Student: How does a nanobody grip a site where acidic side chains sit among hydrophobic ones, next to a strand with exposed backbone? The target is the ribosomal processing cysteine protease Prp from Erysipelotrichaceae.

Target sequence: MIYVYLNQKDRQIGSVKITGHADSTTETLDLVCAEVSAVSVGILNAIDTLCEGSCLIQMESGFVSIEVQSNSDTLQIILKTLVIQLETIINTNKKYIKMIRREV

Starting nanobody: QVQLVESGGGLVQAGGSLRLSCAASERNLAGYTFGWFRQAPGKEREFVAAIRWFSGRTDYADSVKGRFTISRDNNKNTISLQMNSLKPEDTAVYYCAAFLIFSSMRPESYYKHWGQGTQVTVSS

Modelled complex:
């Protein structure tokens, strides 16, 4: 099961954490894990390229953590794009991936 | 998962140049940072240089800045270290290493994948 933890305040994303996308036991879950991994790597590279130093980033196999350190409108567009991409994956894979939203 | 194999080490005279290469066995390198570390006999292993595969952004230890250049080749899945103006104190085993993206490129503990090392000897 893949979990996406999203922390927000006043419609601004403060952090995104993704877990479980390396814990595949079936071909279908393997495909969902690959989709989440590709989206995650792409967004991390976008943050690193376009908003260098804006986030505390950690990435390991089956784990991504993004914590906002220096917010900007550009960073929020990138993070909201990540959320939209993850929701796109969730819409057709509800058995394998879930988003947990928290207002902080 | 990613396997790293260094090559290009050898003996070179002070003031000379040498190019190290690291072949990476992985289908997709876009999420990786690659680094070179070195260890002289009786000393702790130290950071030399690193590169983000995707962006090409680099970082260098002060002791090699301006003399060494790290680069990557997308076509060959290789990382290179061009070492110019070599000094006897550059003598060490050089290791290629890699990890998935973190905020910093320098901490050795972030690097999860290591090559076997290649010897560089700089004679006076």
């Amino acid at each position: 099961m893949i979990y996406v933890y999203l922390n927000q305040k006043d419609r601004q994303i403060g952090s995104v954490k993704i877990t479980g996308h390396a814990d595949s036991t079936t071909e279908t879950l393997d495909l969902v894990c690959a989709e989440v991994s590709a989206v995650s790597v792409g967004i991390l590279n976008a943050i690193d390229t376009l908003c260098e130093g804006s986030c505390l980033i950690q990435m390991e196999s089956g784990f991504v953590s993004i914590e906002v350190q220096s917010n900007s409108d550009t960073l929020q567009i990138i993070l909201k794009t990540l959320v939209i991409q993850l929701e796109t994956i969730i819409n057709t894979n509800k058995k394998y991936i879930k988003m947990i939203r928290r207002e902080v | 998962q990613v396997q790293l194999v260094e090559s290009g080490g050898g003996l070179v005279q002070a003031g000379g140049s040498l190019r190290l290469s690291c072949a990476a066995s992985e289908r997709n390198l876009a999420g990786y940072t690659f680094g070179w570390f070195r260890q002289a006999p009786g000393k702790e292993r130290e950071f030399v240089a690193a590169i983000r595969w995707f962006s090409g952004r680099t970082d260098y230890a002060d002791s090699v800045k301006g003399r060494f250049t790290i680069s990557r080749d997308n076509n060959k899945n290789t990382i290179s270290l061009q070492m110019n103006s070599l000094k006897p104190e550059d003598t060490a085993v050089y290791y290629c290493a890699a990890f998935l993206i973190f905020s910093s490129m320098r901490p050795e503990s972030y690097y999860k994948h290591w090559g076997q090392g290649t010897q560089v000897t700089v004679s006076s």

Tutor: Any polar group it covers loses water and needs another partner. No experiments were used here, so all structures and binding effects are computed predictions. Numbering runs sequentially along each chain, without an antibody scheme.

At the start, the binder's CDR1 and CDR2 face the target's helical residues N45 and D48 and nearby E52, while CDR3 pairs with the target strand around I57 and M59. Mutations always go into the template, our best design so far.

Student: What happens with R52N and R57K in CDR2?

Tutor: The variant ranks far worse. In the template, both arginines form salt bridges with target D48, and R57 also reaches target E52. Asparagine drops a charge and lysine offers fewer hydrogen-bond donors, but with no reliable pose, the new contacts are unknown.

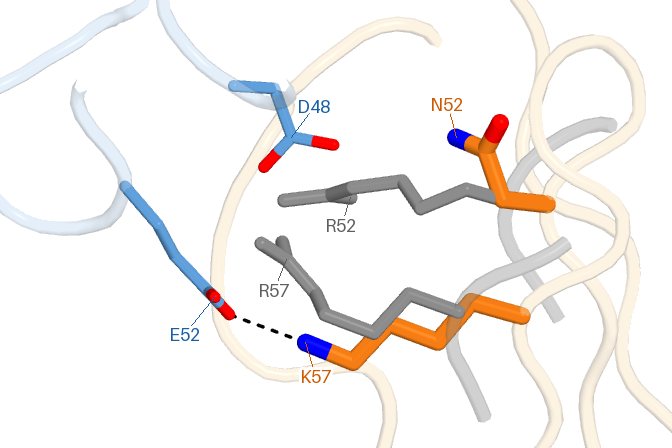
R52N and R57K near target D48 and E52, with old side chains gray, new ones orange and target residues blue. Dashes in these pictures mark polar contacts in a single prediction; the text follows the consensus of the predictions, so the two can differ.

Student: And R57H with the CDR3 mutation L100W?

Tutor: That also ranks far worse, with no dependable placement. Histidine is shorter than arginine and mostly neutral, so it may lose the salt bridges. Tryptophan may be too bulky where leucine rests against target M59 and E60.

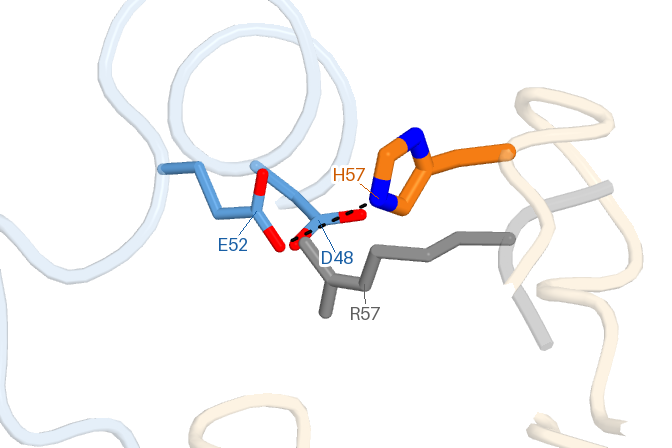
R57H beside target D48 and E52.

Student: How about R52K and F54L, both in CDR2?

Tutor: Together they rank far worse, and the binding geometry is uncertain. Lysine keeps the charge facing target D48 but lacks arginine's flat guanidinium group. Leucine removes the ring lying against target N45. Either change could be responsible.

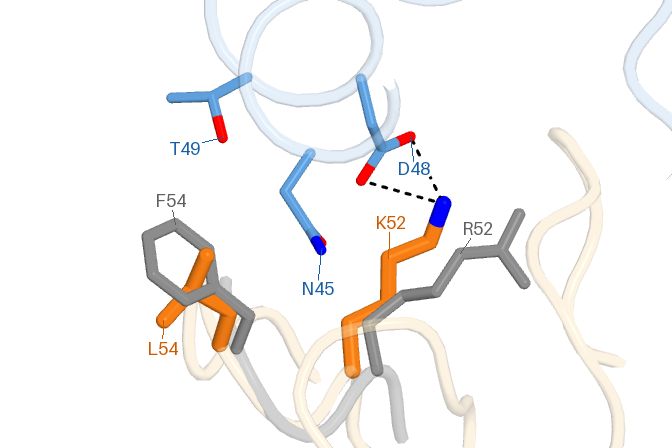
R52K and F54L near target N45, D48 and T49.

Student: What do F54V and L100F do?

Tutor: They give a far worse ranking and no convincing complex. Valine may be too short to cover target N45, while phenylalanine may fit poorly in leucine's place against target M59 and E60.

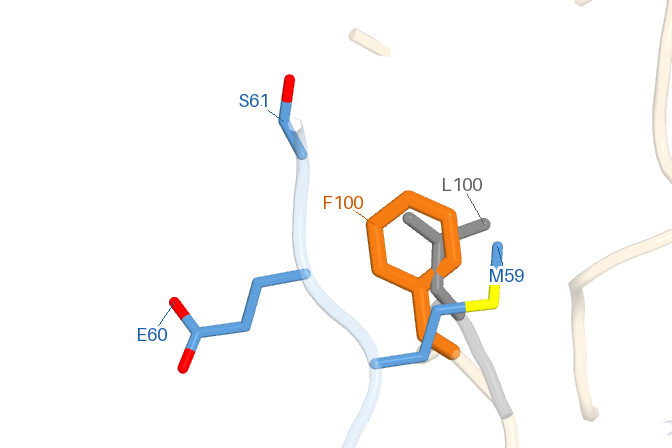
L100F beside target M59, E60 and S61.

Student: What about R57N with I101F, F102R and S109E in CDR3?

Tutor: This variant ranks better and becomes the template. N57 replaces the salt bridges to target D48 and E52 with hydrogen bonds and keeps the bond to D48's backbone. F101 retains the backbone pairing with target M59 and adds packing against D48, I57 and M59.

R102 still lies against target Q58, and now offers E60 a salt bridge in place of a nonpolar ring. E109 makes no lasting contact. The added packing and charge pairing plausibly help, though no mutation is isolated.

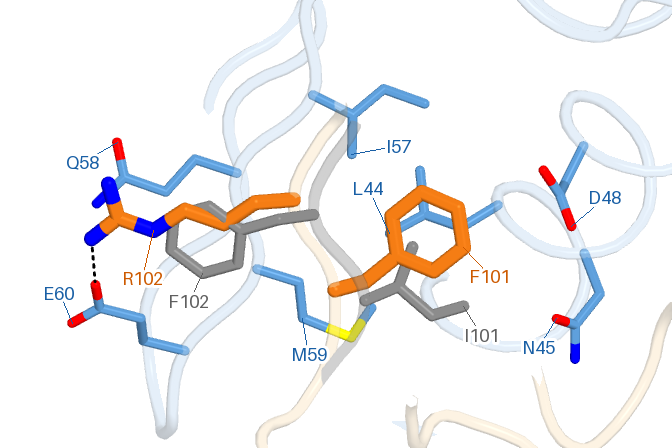
I101F and F102R among target D48, I57, Q58, M59 and E60.

Student: Suppose we make G31D in CDR1, with R52L, L100W and F101I.

Tutor: The result ranks far worse and has no trustworthy pose. Leucine cannot form the salt bridge to target D48, and isoleucine may give up the ring's packing. Aspartate adds charge near hydrophobic target V41, and tryptophan adds bulk near M59. Their effects cannot be separated.

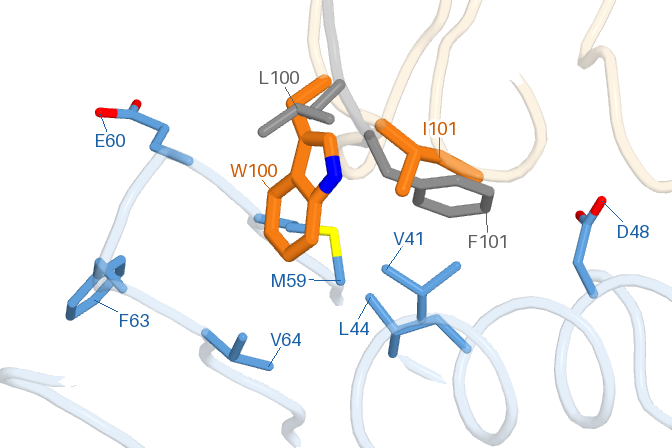
L100W and F101I, overlaid on the template's pose, near target L44, D48, M59 and E60.

Student: And methionines in CDR3, L100M and F101M?

Tutor: The pair ranks better, and both are carried forward. M100 covers target M59 and E60 as leucine did. M101 keeps the backbone pairing and the packing on target I57 and M59, but trades contact with D48 for L44. Binder R52 now packs against D48 too. A flexible hydrophobic chain may suit this spot while leaving room for the arginine.

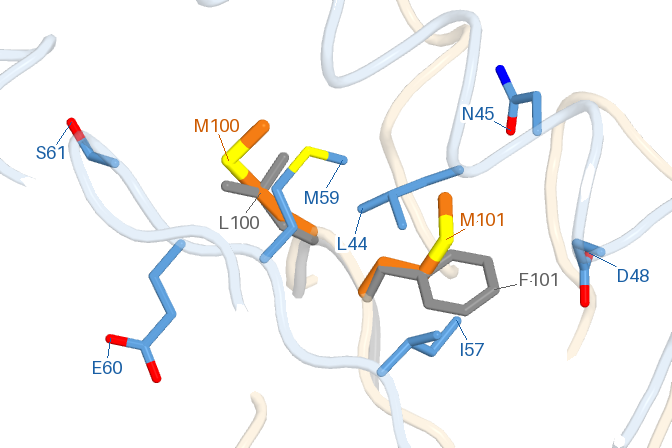
L100M and F101M near target L44, D48, I57, M59 and E60.

Student: How do G31R and R52L fare?

Tutor: They rank far worse. R31 packs against target V41 and M59, which glycine only grazed, but binder M101 loses its packing on M59. L52 still touches target D48, without the salt bridge. Covering a carboxylate while removing its charged partner is a likely cost.

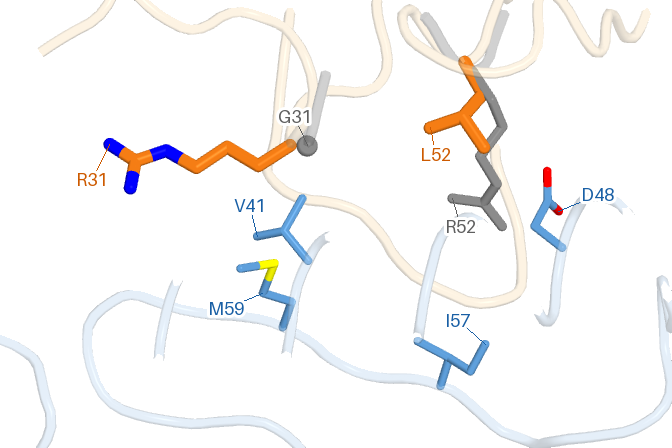
G31R and R52L near target V41, D48, I57 and M59.

Student: What about S55T in CDR2 and S103E in CDR3?

Tutor: This one ranks worse. T55 keeps the hydrogen bond to target D48 and adds packing there, while binder R52 loses its own packing on D48. E103 preserves the backbone pairing with target I57 and contact with L56, but loses serine's side-chain bonds to the C55 and I57 backbone. A carboxylate cannot donate hydrogen bonds as a hydroxyl does, which may contribute.

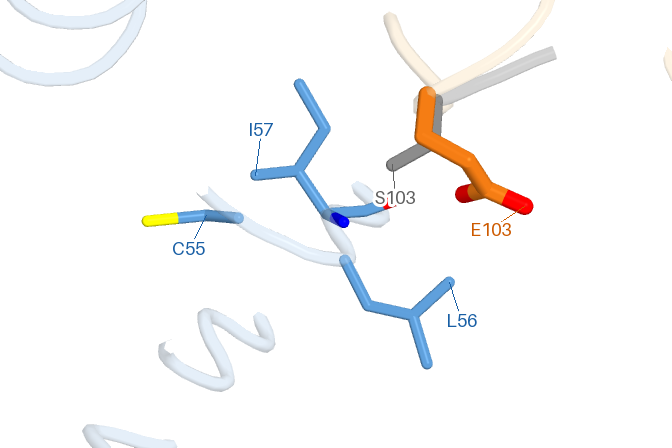
S103E beside target C55, L56 and I57.

Student: Take A30D in CDR1 with N57R, M100L and M101F.

Tutor: The combination ranks worse. D30 keeps the backbone bond to target N45, and L100 touches the same residues as methionine. R57 restores the salt bridges to target D48 and E52. F101 shifts from target L44 back to D48, where binder R52 loses its packing. Extra salt bridges evidently don't guarantee a gain.

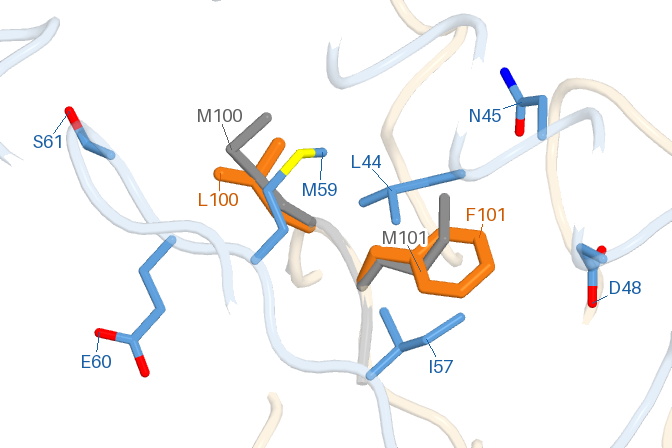
M100L and M101F near target L44, D48, I57, M59 and E60.

Student: What comes of R52Y and R102I?

Tutor: The variant ranks far worse, with no credible placement. Both mutations remove a positive partner for a target acid, D48 for R52 and E60 for R102, which probably hurts.

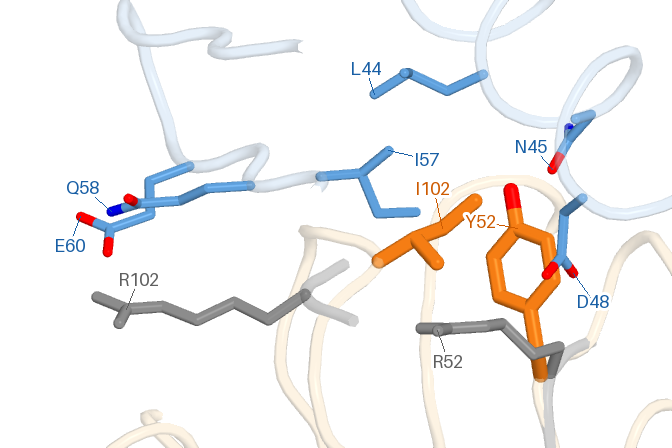
R52Y and R102I, overlaid on the template's pose, near target D48, Q58 and E60.

Student: And R102I with N57D?

Tutor: Again it ranks far worse, and the pose is unresolved. Isoleucine cannot pair with target E60. Aspartate resembles asparagine in shape but lacks its donor group, and would probably repel target D48 and E52.

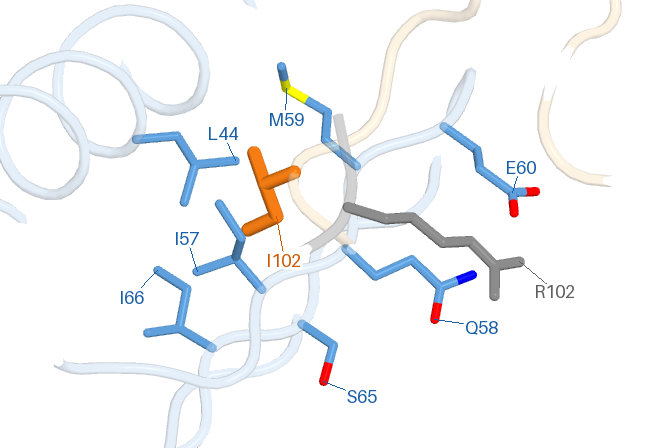
R102I, overlaid on the template's pose, near target Q58, M59 and E60.

Student: What about G31Y, R52Y, N57S and S103I?

Tutor: That set ranks far worse, without a reliable complex to inspect. It removes the charge facing target D48, shortens the side chain reaching E52 and deletes the hydroxyl bonded to the target strand. It also puts a large ring near target V41. Any of these might matter.

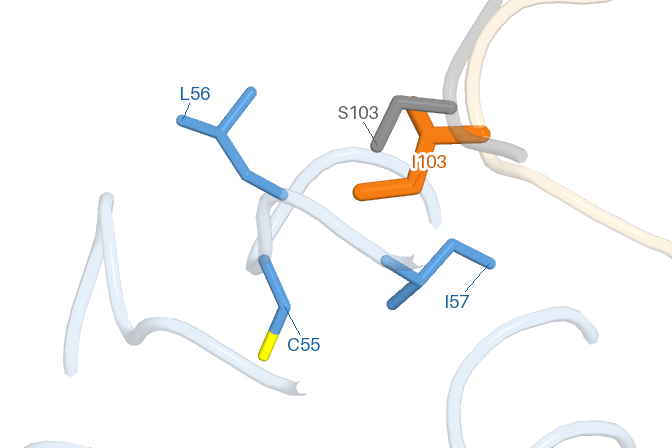
S103I, overlaid on the template's pose, beside target C55, L56 and I57.

Student: How does CDR3 take M101V and R102Y?

Tutor: The design ranks far worse, and the loop appears to rearrange. V101 loses the backbone pairing with target M59 and touches Q58 instead of L44, I57 and M59. Y102 leaves target Q58 and E60 to pack on L44, N45 and I57, hydrogen bonding to N45. Binder M100 also loses contact with E60. The new contacts apparently cannot replace the strand pairing and salt bridge.

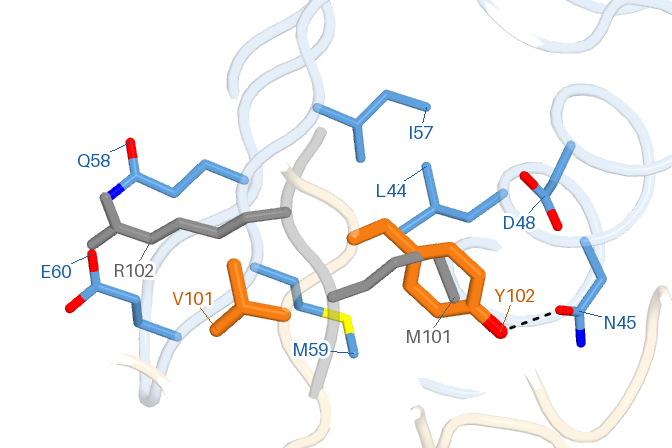
M101V and R102Y among target L44, N45, I57, Q58, M59 and E60.

Student: And A30K, M101R, R102K and S103A?

Tutor: Far worse is how they rank, with no well-defined pose. Arginine brings charge to where methionine meets hydrophobic target L44, I57 and M59, and alanine removes the hydroxyl bonded to the strand. What the lysines do near target N45 and E60 is unknown.

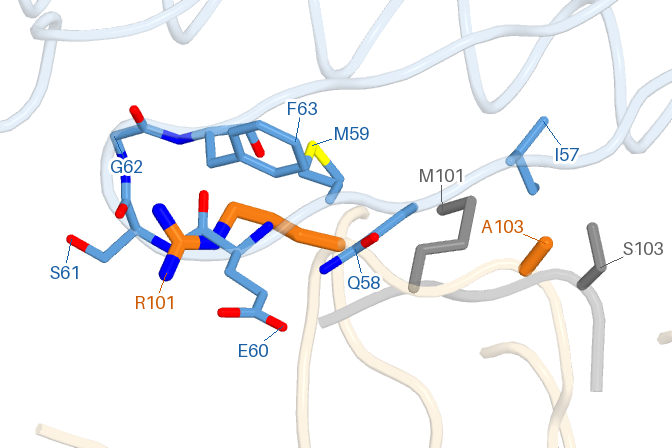
M101R and S103A, overlaid on the template's pose, near target I57, Q58, M59 and E60.

Student: What if we make just N57R and M101F?

Tutor: The variant ranks worse. As before, R57 regains its salt bridges, F101 exchanges target L44 for D48, and binder R52 loses packing on D48. So a decline doesn't require A30D or M100L. Crowding around target D48 is a possible cause, though either mutation could be responsible.

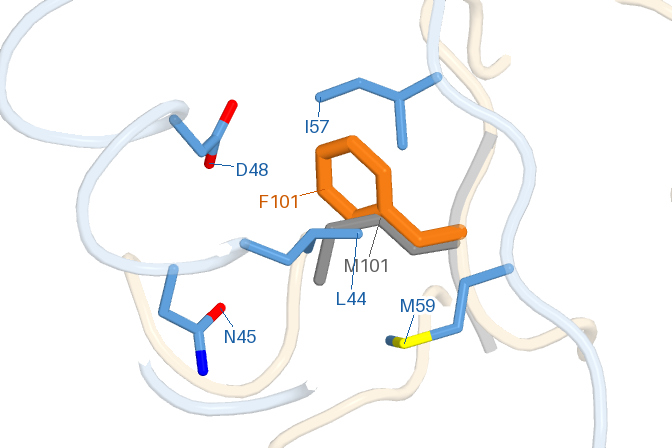
M101F near target L44, N45, D48, I57 and M59.

Student: What about G31D with S103K?

Tutor: These rank far worse. D31 sets a charge against hydrophobic target V41. K103 keeps the backbone pairing with target I57 and packing on L56, but loses serine's side-chain hydrogen bonds. Both charges have now fared poorly at binder position 103, suggesting that the small hydroxyl is what counts.

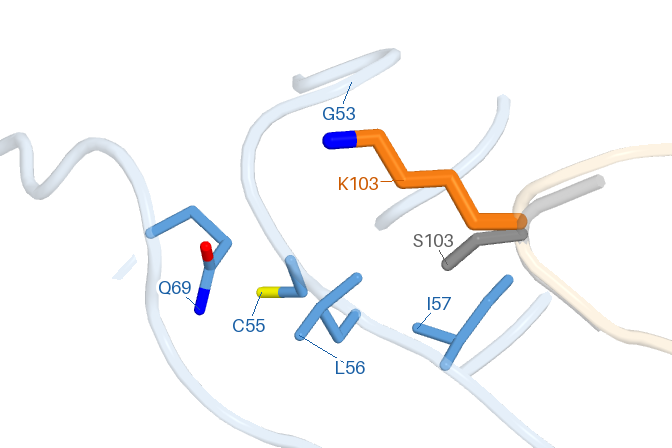
S103K beside target C55, L56 and I57.

Student: And G31A with F99V in CDR3?

Tutor: This variant ranks better and becomes the template. Alanine's methyl group packs against target V41, adding contact without charge or much bulk. Binder M101 gains packing on target N45 and loses it on M59, keeping the backbone pairing. Neither residue at binder position 99 makes steady target contact, so the contacts don't explain its role, and alanine cannot take sole credit.

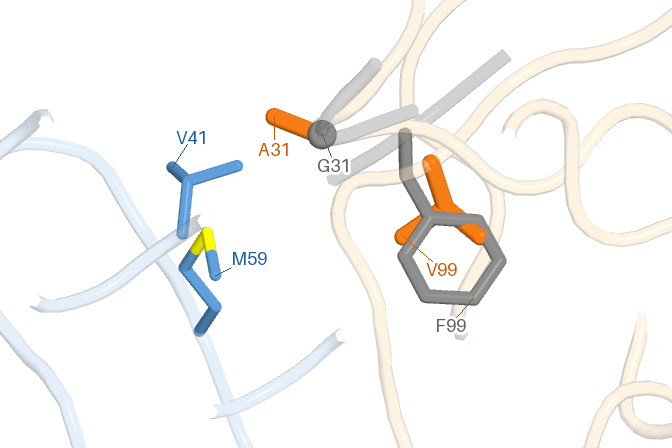
G31A and F99V, with target V41 and M59.

Student: Which design is best overall?

Tutor: That one, which ranks far better than the start and has a confidently predicted interface. It carries G31A, R57N, F99V, L100M, I101M, F102R and S109E.

Final nanobody: QVQLVESGGGLVQAGGSLRLSCAASERNLAAYTFGWFRQAPGKEREFVAAIRWFSGNTDYADSVKGRFTISRDNNKNTISLQMNSLKPEDTAVYYCAAVMMRSSMRPEEYYKHWGQGTQVTVSS

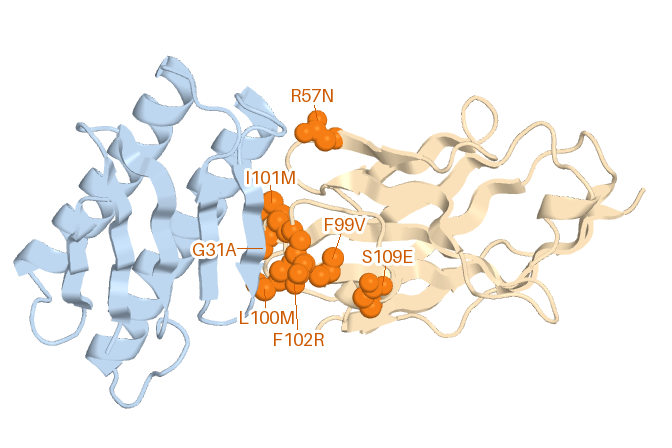
The final complex, with the target pale blue, the binder pale orange and side chains that differ from the start as orange spheres.

Student: So what does this target want from a binder?

Tutor: The predictions favor partners for its acids: binder R52 and S55 for target D48, neutral N57 for D48 and E52, and R102 for E60. Every variant replacing R52 ranks far worse, although none changes it alone.

They also favor CDR3 pairing with the target strand through the backbones of binder M101 and S103, reinforced by the serine hydroxyl. Flexible hydrophobic side chains suit binder positions 100 and 101, near target M59 and L44. Small A31 fits against target V41, while binder F54 and the A30 backbone meet target N45.

Since mutations always come in groups, these preferences are inferences. The predictions argue against charged or bulky residues at binder position 31, large aromatics at 100, an acid at 57, losing the serine at 103, and anything that pulls CDR3 off the target strand.